Biochemist: The target is a DUF3892 domain-containing protein from Caloramator: MLKIVKVLRDNEGKIISYELNSGEIVSQSEAAQMVKEGKIKGAILGVDEYGHPAIHSVLGSNRFDDVENLPEV

The starting antibody Fv, numbered sequentially along each chain, is: VH: QVQLQESGPGLVAPSQSLSITCTVSGFSLTDFGVNWVRQPPGKGLEWLGMIDWDGGTYYNSALKSRLSISKDNSKSQVFLKMNSLHTDDTARYYCARELNYALDYWGQGTTLTVSS VL: DIVLTQSPASLSASVGETVTITCRASGNLGYAVAWYQQKQGKSPQLLVYSIFYLADGVPSRFSGSGSGTQYSLKINSLQPEDFGSYYCQHVDTTSLTFGGGTKLEIK

Predicted structure:
Amino acid sequence: MLKIVKVLRDNEGKIISYELNSGEIVSQSEAAQMVKEGKIKGAILGVDEYGHPAIHSVLGSNRFDDVENLPEV
Amino acid sequence: QVQLQESGPGLVAPSQSLSITCTVSGFSLTDFGVNWVRQPPGKGLEWLGMIDWDGGTYYNSALKSRLSISKDNSKSQVFLKMNSLHTDDTARYYCARELNYALDYWGQGTTLTVSS
Amino acid sequence: DIVLTQSPASLSASVGETVTITCRASGNLGYAVAWYQQKQGKSPQLLVYSIFYLADGVPSRFSGSGSGTQYSLKINSLQPEDFGSYYCQHVDTTSLTFGGGTKLEIK
């Protein structure tokens, strides 16, 4: 199963893309669609500040990855 | 087509054990978790536990001393075992696939009656 | 464990009305909030996941909303097939919890 292992941030620290355990780098919208389809595990589908699909972490990581604290690409 | 089907004993005496099998098709147990949910007659839904795609298990804290969930990925089967049955365990038992931390496909359920 | 309190426990409404069912949590929830419909004698069916997203095939008259400790399912312009029971659900790190249910009956 695919998992997010690294993040790329802009100059303001906002996550703009993700690296998967396959080595593939995906955009935020591509990752959100993959989470929605169940292709990526350990992340949860939610919305950004504008109401668009986005990926979020959930506290207490027994079943969830902490996406905000993943290492940078 | 995604399908789940529960198979169980129907009627069991108090103090005995329950074994229910969930047979799945249209998806792999290595790709999705499966949850067990029960519903006593005329009452609401109660989560029992789950086994995730990686084999991790999680249980309702009130019931976990009596529950065991396992699976056989190659047979597409998930197993629920519950020990020390009471008449209060009389319910319809469902298995359901988890996607996006929600239960997107459910079996038809199987009725367990715990009675002398 | 988080407790989900669903309100109202029962509700009578007419075809064409708009209704809202509420789920209140004992603590802040994340996005893992879902809603189910269960018709008499049938298995539950997923309506909404991740607070806002409609499951495949669910009519657009259904919508989910909420944040923090309060979440809602709204049904616009009720149809005859919408009568039944509704459950909210939350997943945390160790468990899955259902609300107590709301029975929606025809007036």

Structural biologist: Every structure and binding outcome here is a computed prediction, not a measurement.

Biochemist: Would VH M50T with VH Y101L be a gain or a loss for binding?

Structural biologist: VH M50 rests against target R63, while VH Y101 touches target A43, I44 and F64 and hydrogen-bonds to the A43 backbone. The prediction is a large loss. No reliable binding pose emerges. Both side chains shrink, which may leave gaps, but I can't separate their effects.

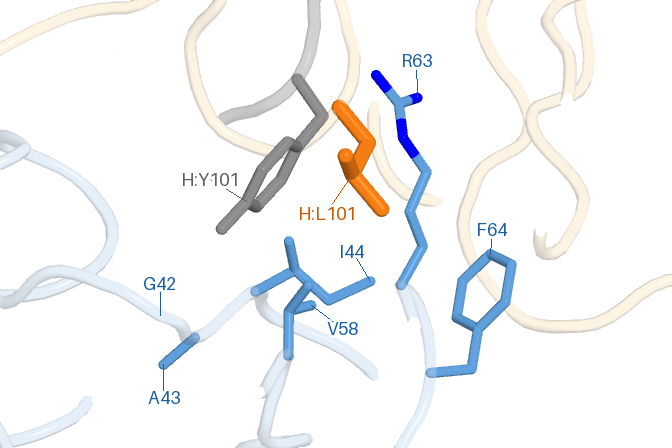
VH Y101L, with the old side chain gray, the new one orange, and target residues including A43, I44 and F64 blue. Each close-up shows one of several predicted models, with close polar atoms joined by dashes; the text goes by what most predictions agree on, which may be fewer bonds.

Biochemist: Is binding gained or reduced with VH D31W and VH N100W?

Structural biologist: VH D31 touches target M1, and its backbone hydrogen-bonds to target K41. VH N100 lies against target K36 and bonds to its backbone. Predicted binding is sharply reduced. The antibody can't be placed with confidence, perhaps because bulky indoles don't fit where small polar residues approach the target closely.

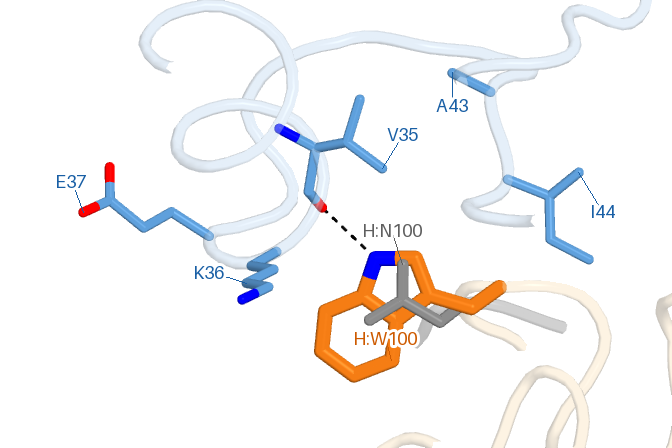
VH N100W beside target V35, K36 and E37.

Biochemist: How do VH Y101I, VL V91L and VL T93L alter the interaction?

Structural biologist: VH Y101 sits on target A43, I44 and F64, VL V91 grazes target R63 and F64, and VL T93 meets target G60. The modelled interaction is enhanced, and this mutant becomes the baseline.

VH I101 keeps target I44 and F64 but gives up A43. VL L91 only brushes target V58, R63 and F64. VL L93 stays on target G60 and adds a hydrogen bond from its own backbone to target S61. Elsewhere, VH D52 gains a salt bridge to target R63, VL Y53 settles against target G46, and VH N100 stops packing against target K36. Isoleucine plausibly suits the hydrophobic patch, and the new polar contacts may help, but no single substitution can take the credit.

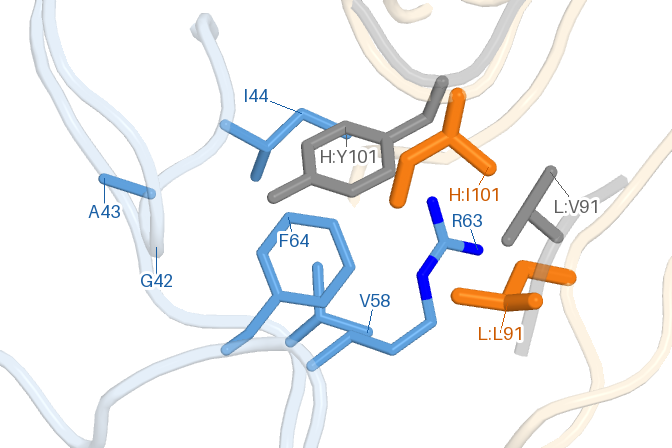
VH Y101I and VL V91L with target I44, V58, R63 and F64.

Biochemist: Would ordering VH D31Q with VL Y53W give me a better binder than I have now?

Structural biologist: The VH D31 backbone bonds to target K41. VL Y53 lies along target L45, G46 and V47, hydrogen-bonding to the G46 backbone. No, expect a worse binder. VH Q31 keeps its bond and touches target M1, while VL W53 contacts target L45, V47 and P53, and VL Y49 packs against target L45. The bond to target G46 disappears, however, so the tyrosine hydroxyl may be worth more than the added packing.

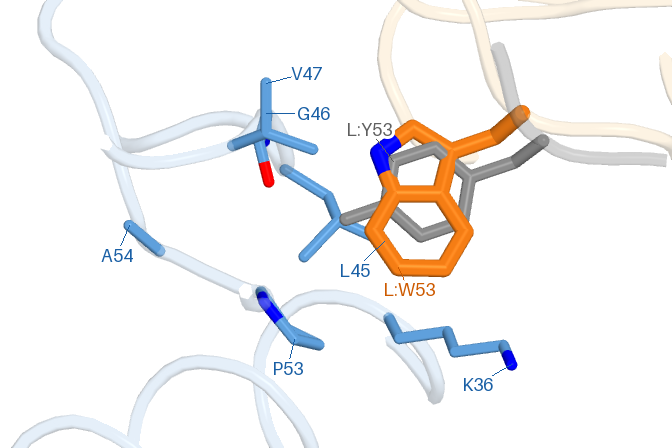
VL Y53W with target L45, G46, V47 and P53.

Biochemist: If we make VH E98S, VH L99P and VL Y49F, do we lose affinity?

Structural biologist: VH E98 forms a salt bridge with target R63. VH L99 skims target V35 through G38, and framework residue VL Y49 skims target K36 and L45. Yes, predicted affinity falls steeply. There is no dependable complex to inspect, but serine can't supply the charge, and proline may distort CDR-H3.

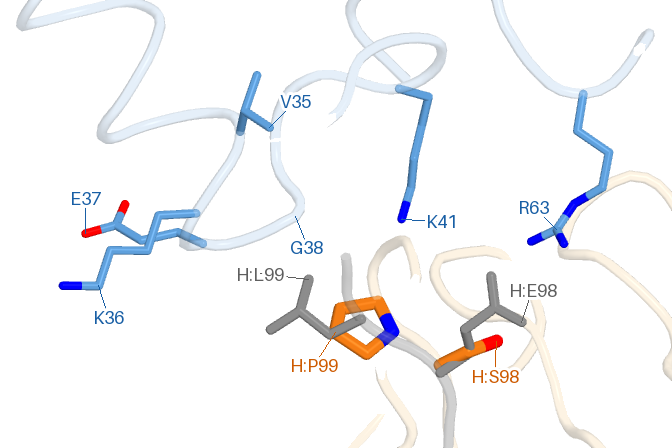
VH L99P and E98S, laid onto the baseline's pose, near target V35 through G38 and R63.

Biochemist: Would VH L99H, VL Y49R and VL S50R be a gain or a loss?

Structural biologist: VH L99 and VL Y49 both make glancing contacts around target K36, and VL S50 hydrogen-bonds to the backbone of target L45. A large computed loss. The pose is unresolved. Two arginines near a target lysine could be repelled, and one replaces a small serine where space may be tight.

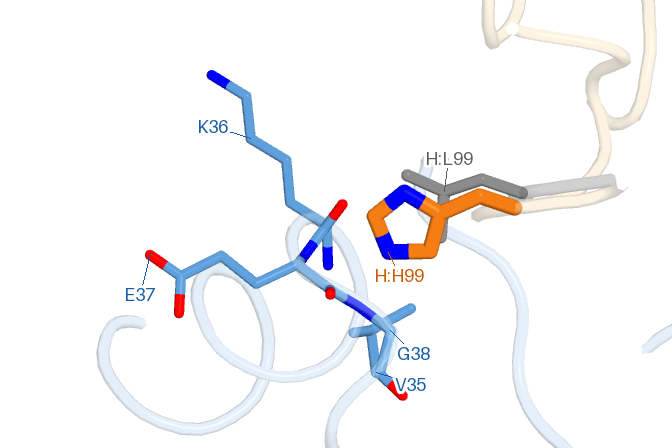
VH L99H, laid onto the baseline's pose, with target V35, K36, E37 and G38.

Biochemist: Is binding gained or reduced with VH D52S and VH Y58R?

Structural biologist: Both original residues engage target R63, VH D52 through a salt bridge and VH Y58 through packing. Binding is predicted to be greatly reduced. No convincing arrangement appears. Removing a negative charge and adding a positive one probably makes this site inhospitable to the target's arginine.

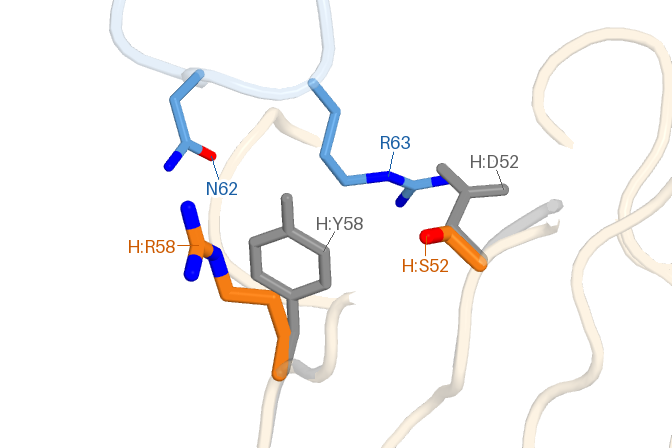
VH Y58R and D52S, laid onto the baseline's pose, beside target N62 and R63.

Biochemist: What do VH D31E, VH N100Q and VL Y31R do to the interaction?

Structural biologist: VH D31 bonds to target K41, and VH N100 to the target K36 backbone. VL Y31 covers target I44, G46, V47 and H56 and bonds to the V47 backbone. The modelled interaction is severely diminished, leaving no trustworthy pose. Losing that broad aromatic contact is a plausible cause, though lengthening the two VH side chains could also matter.

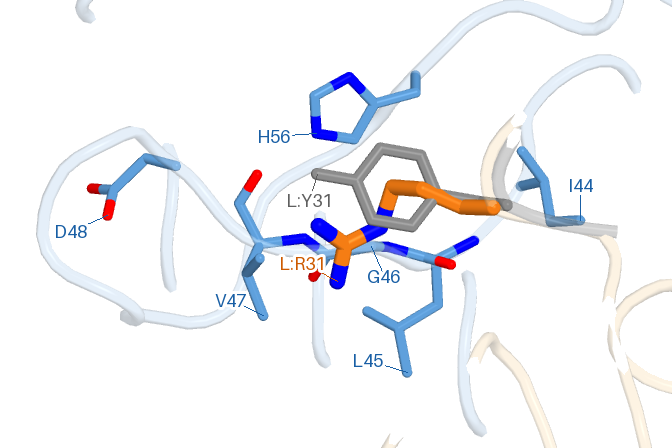
VL Y31R, laid onto the baseline's pose, with target I44, G46, V47 and H56.

Biochemist: Would VL F52L with VL L91F give me a better binder?

Structural biologist: VL F52 touches target V47, and VL L91 scarcely reaches target V58, R63 and F64. Yes, a better binder is predicted, and both substitutions join the baseline. VL L52 still touches target V47, while VL F91 now packs against target V58, S61 and F64. The ring seems to fill a largely hydrophobic space that valine and leucine only approach, although its effect isn't isolated from that of VL F52L.

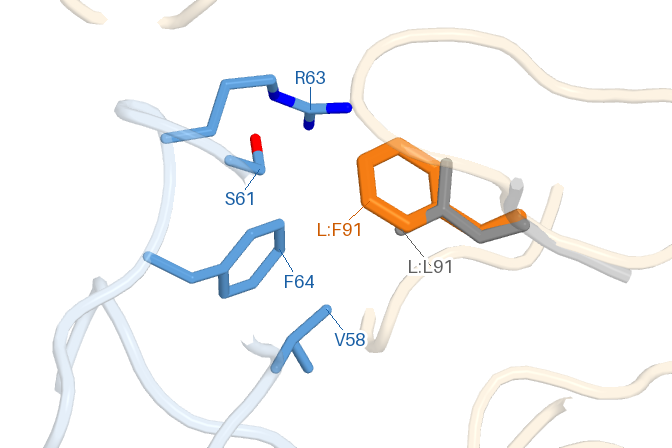
VL L91F with target V58, S61, R63 and F64.

Biochemist: If we make VH L99D and VL S50I, do we lose affinity?

Structural biologist: VH L99 lightly contacts target V35 through G38, and VL S50 bonds to the target L45 backbone. Yes, computed affinity drops a long way. The new contacts are uncertain, but isoleucine has no hydroxyl for that bond, and aspartate might sit poorly near target E37.

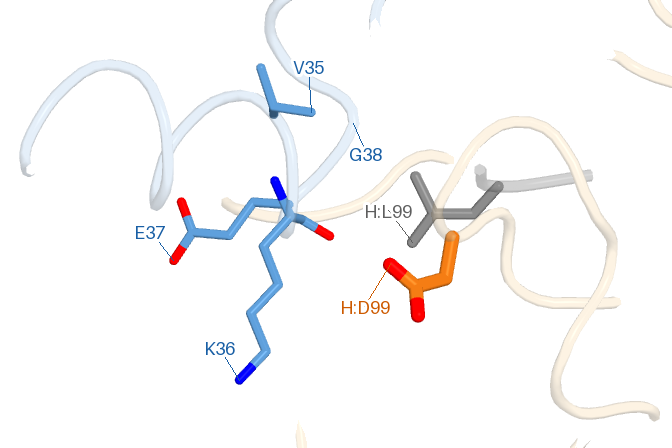
VH L99D near target V35, K36, E37 and G38.

Biochemist: Would VH D52E with VH I101Y be a gain or a loss?

Structural biologist: VH D52 pairs with target R63, and VH I101 now nestles against target I44, V58 and F64. A large predicted loss. VH E52 finds no stable contact, and VH Y101 keeps target I44 and V58 but misses F64. VL L93 picks up target V58, yet VH M50, Y58 and E98 all let go of target R63. Tyrosine coexists with those R63 contacts in the starting design, so I suspect the longer acid, though tyrosine may also fit less well among the substitutions made since.

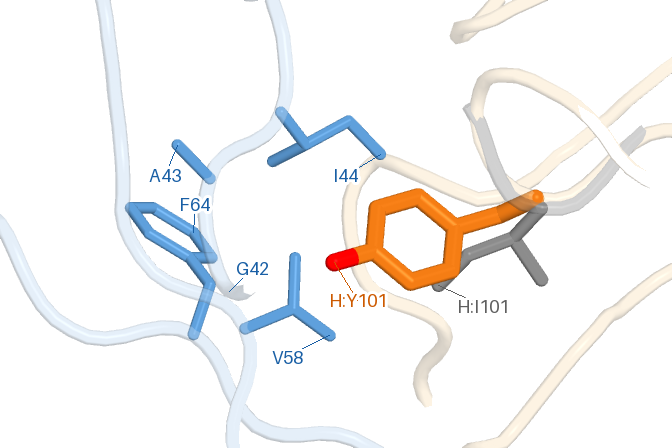
VH I101Y with target I44, V58 and F64.

Biochemist: Is binding gained or reduced with VH D52H, VL S50T and VL Y53L?

Structural biologist: VH D52 makes its salt bridge to target R63, while VL S50 and Y53 bond to the target backbone at L45 and G46, respectively. Modelled binding is heavily reduced. Without a credible pose, I can only infer that losing the acid and the tyrosine hydroxyl hurts. Threonine keeps a hydroxyl, and its own effect is unknown.

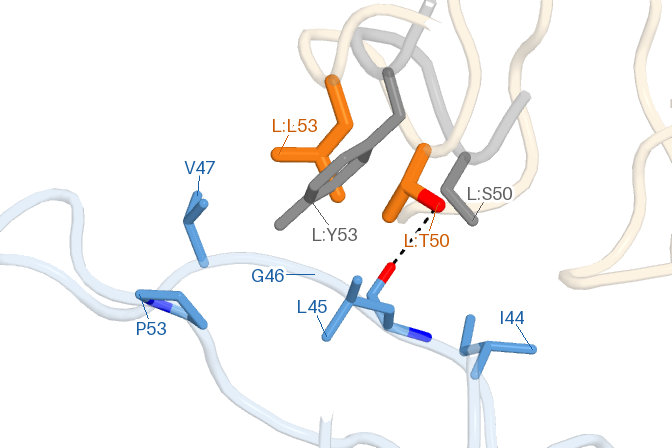
VL Y53L and S50T with target L45, G46 and V47.

Biochemist: How do VH W53N and VH N100D change the interaction?

Structural biologist: VH W53 leans on target M1 and K41. In this baseline, VH N100 hydrogen-bonds to the backbone of target V35, K36 and L45. The interaction is expected to be much diminished, and the complex is poorly defined. Asparagine offers far less packing surface than tryptophan, and aspartate can't donate hydrogen bonds to backbone carbonyls as an amide can. Either could be responsible.

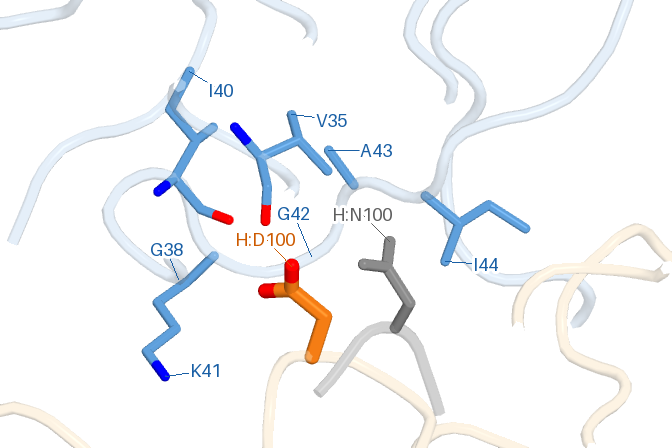
VH N100D with target V35, G38, K41 and I44.

Biochemist: Would ordering VH Y58R, VL Y31F and VL F91Y get me a better binder?

Structural biologist: VH Y58 bonds to target N62 and flanks R63. VL Y31 spans target I44, G46, V47 and H56, and VL F91 meets target V58, S61 and F64. No, the prediction is a far worse binder.

Neither VH R58 nor VL Y91 holds a consistent contact. VL F31 retains target I44, G46 and H56 but loses V47, including the backbone bond. The bonds from VH N100 to target V35 and from VL L93 to target S61 also go. Repulsion near target R63, a missing hydroxyl at VL 31 and an extra one at VL 91 could all contribute.

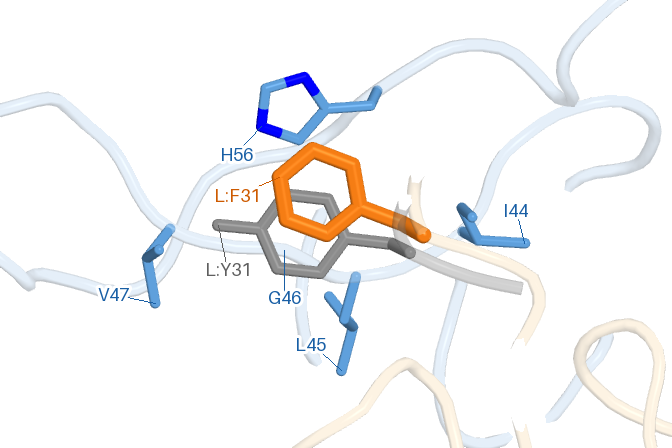
VL Y31F with target I44, G46, V47 and H56.

Biochemist: Do we lose affinity with VH D52E and VL S50I?

Structural biologist: VH D52 pairs with target R63, and VL S50 bonds to the target L45 backbone. Yes, predicted affinity falls sharply, with no reliable placement on the target. Each substitution also fares badly with a different partner, suggesting that acid length and the small hydroxyl side chain matter, though neither appears alone.

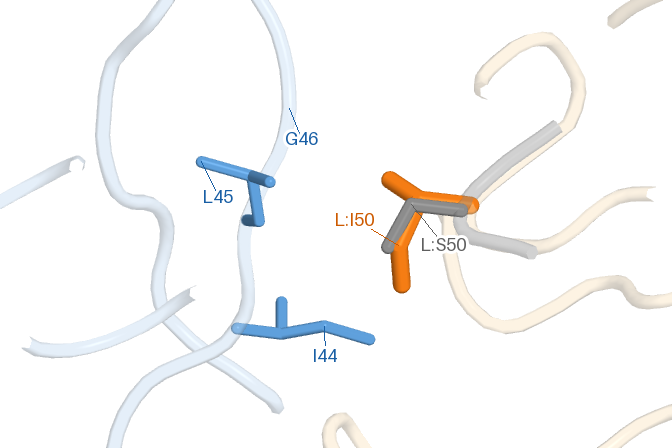
VL S50I, laid onto the baseline's pose, beside target I44, L45 and G46.

Biochemist: Which design comes out best overall?

Structural biologist: The one carrying VH Y101I with VL F52L, V91F and T93L. It has a confidently modelled interface and is predicted to bind better than the start: VH: QVQLQESGPGLVAPSQSLSITCTVSGFSLTDFGVNWVRQPPGKGLEWLGMIDWDGGTYYNSALKSRLSISKDNSKSQVFLKMNSLHTDDTARYYCARELNIALDYWGQGTTLTVSS VL: DIVLTQSPASLSASVGETVTITCRASGNLGYAVAWYQQKQGKSPQLLVYSILYLADGVPSRFSGSGSGTQYSLKINSLQPEDFGSYYCQHFDLTSLTFGGGTKLEIK

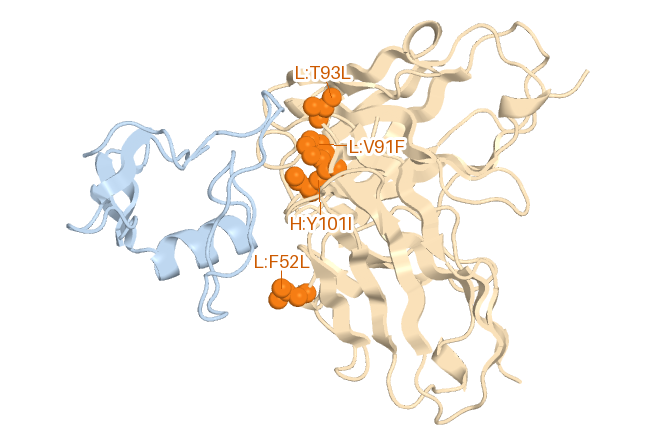
The whole final complex, with the target pale blue, the binder pale orange, and side chains that differ from the start as orange spheres.

Biochemist: So what does this target want from a binder?

Structural biologist: The predictions favor surrounding target R63 with acids, aspartate at VH 52 and glutamate at VH 98, supported by packing from VH M50 and Y58. For the hydrophobic patch of target I44, V58 and F64, they favor isoleucine at VH 101 and phenylalanine at VL 91, with leucines at VL 52 and 93 against target V47 and G60. The target's exposed backbone takes hydrogen bonds from VH N100 and VL Y31, S50 and Y53, while the large ring of VH W53 covers target M1 and K41.

Because the substitutions come in groups, each preference is an inference. Still, the predictions argue against putting arginine near target R63 or K36, removing the acids or lengthening VH D52, enlarging VH N100 or VL S50, and stripping the hydroxyls that reach the target backbone. They favor refining the nonpolar packing while keeping that polar network.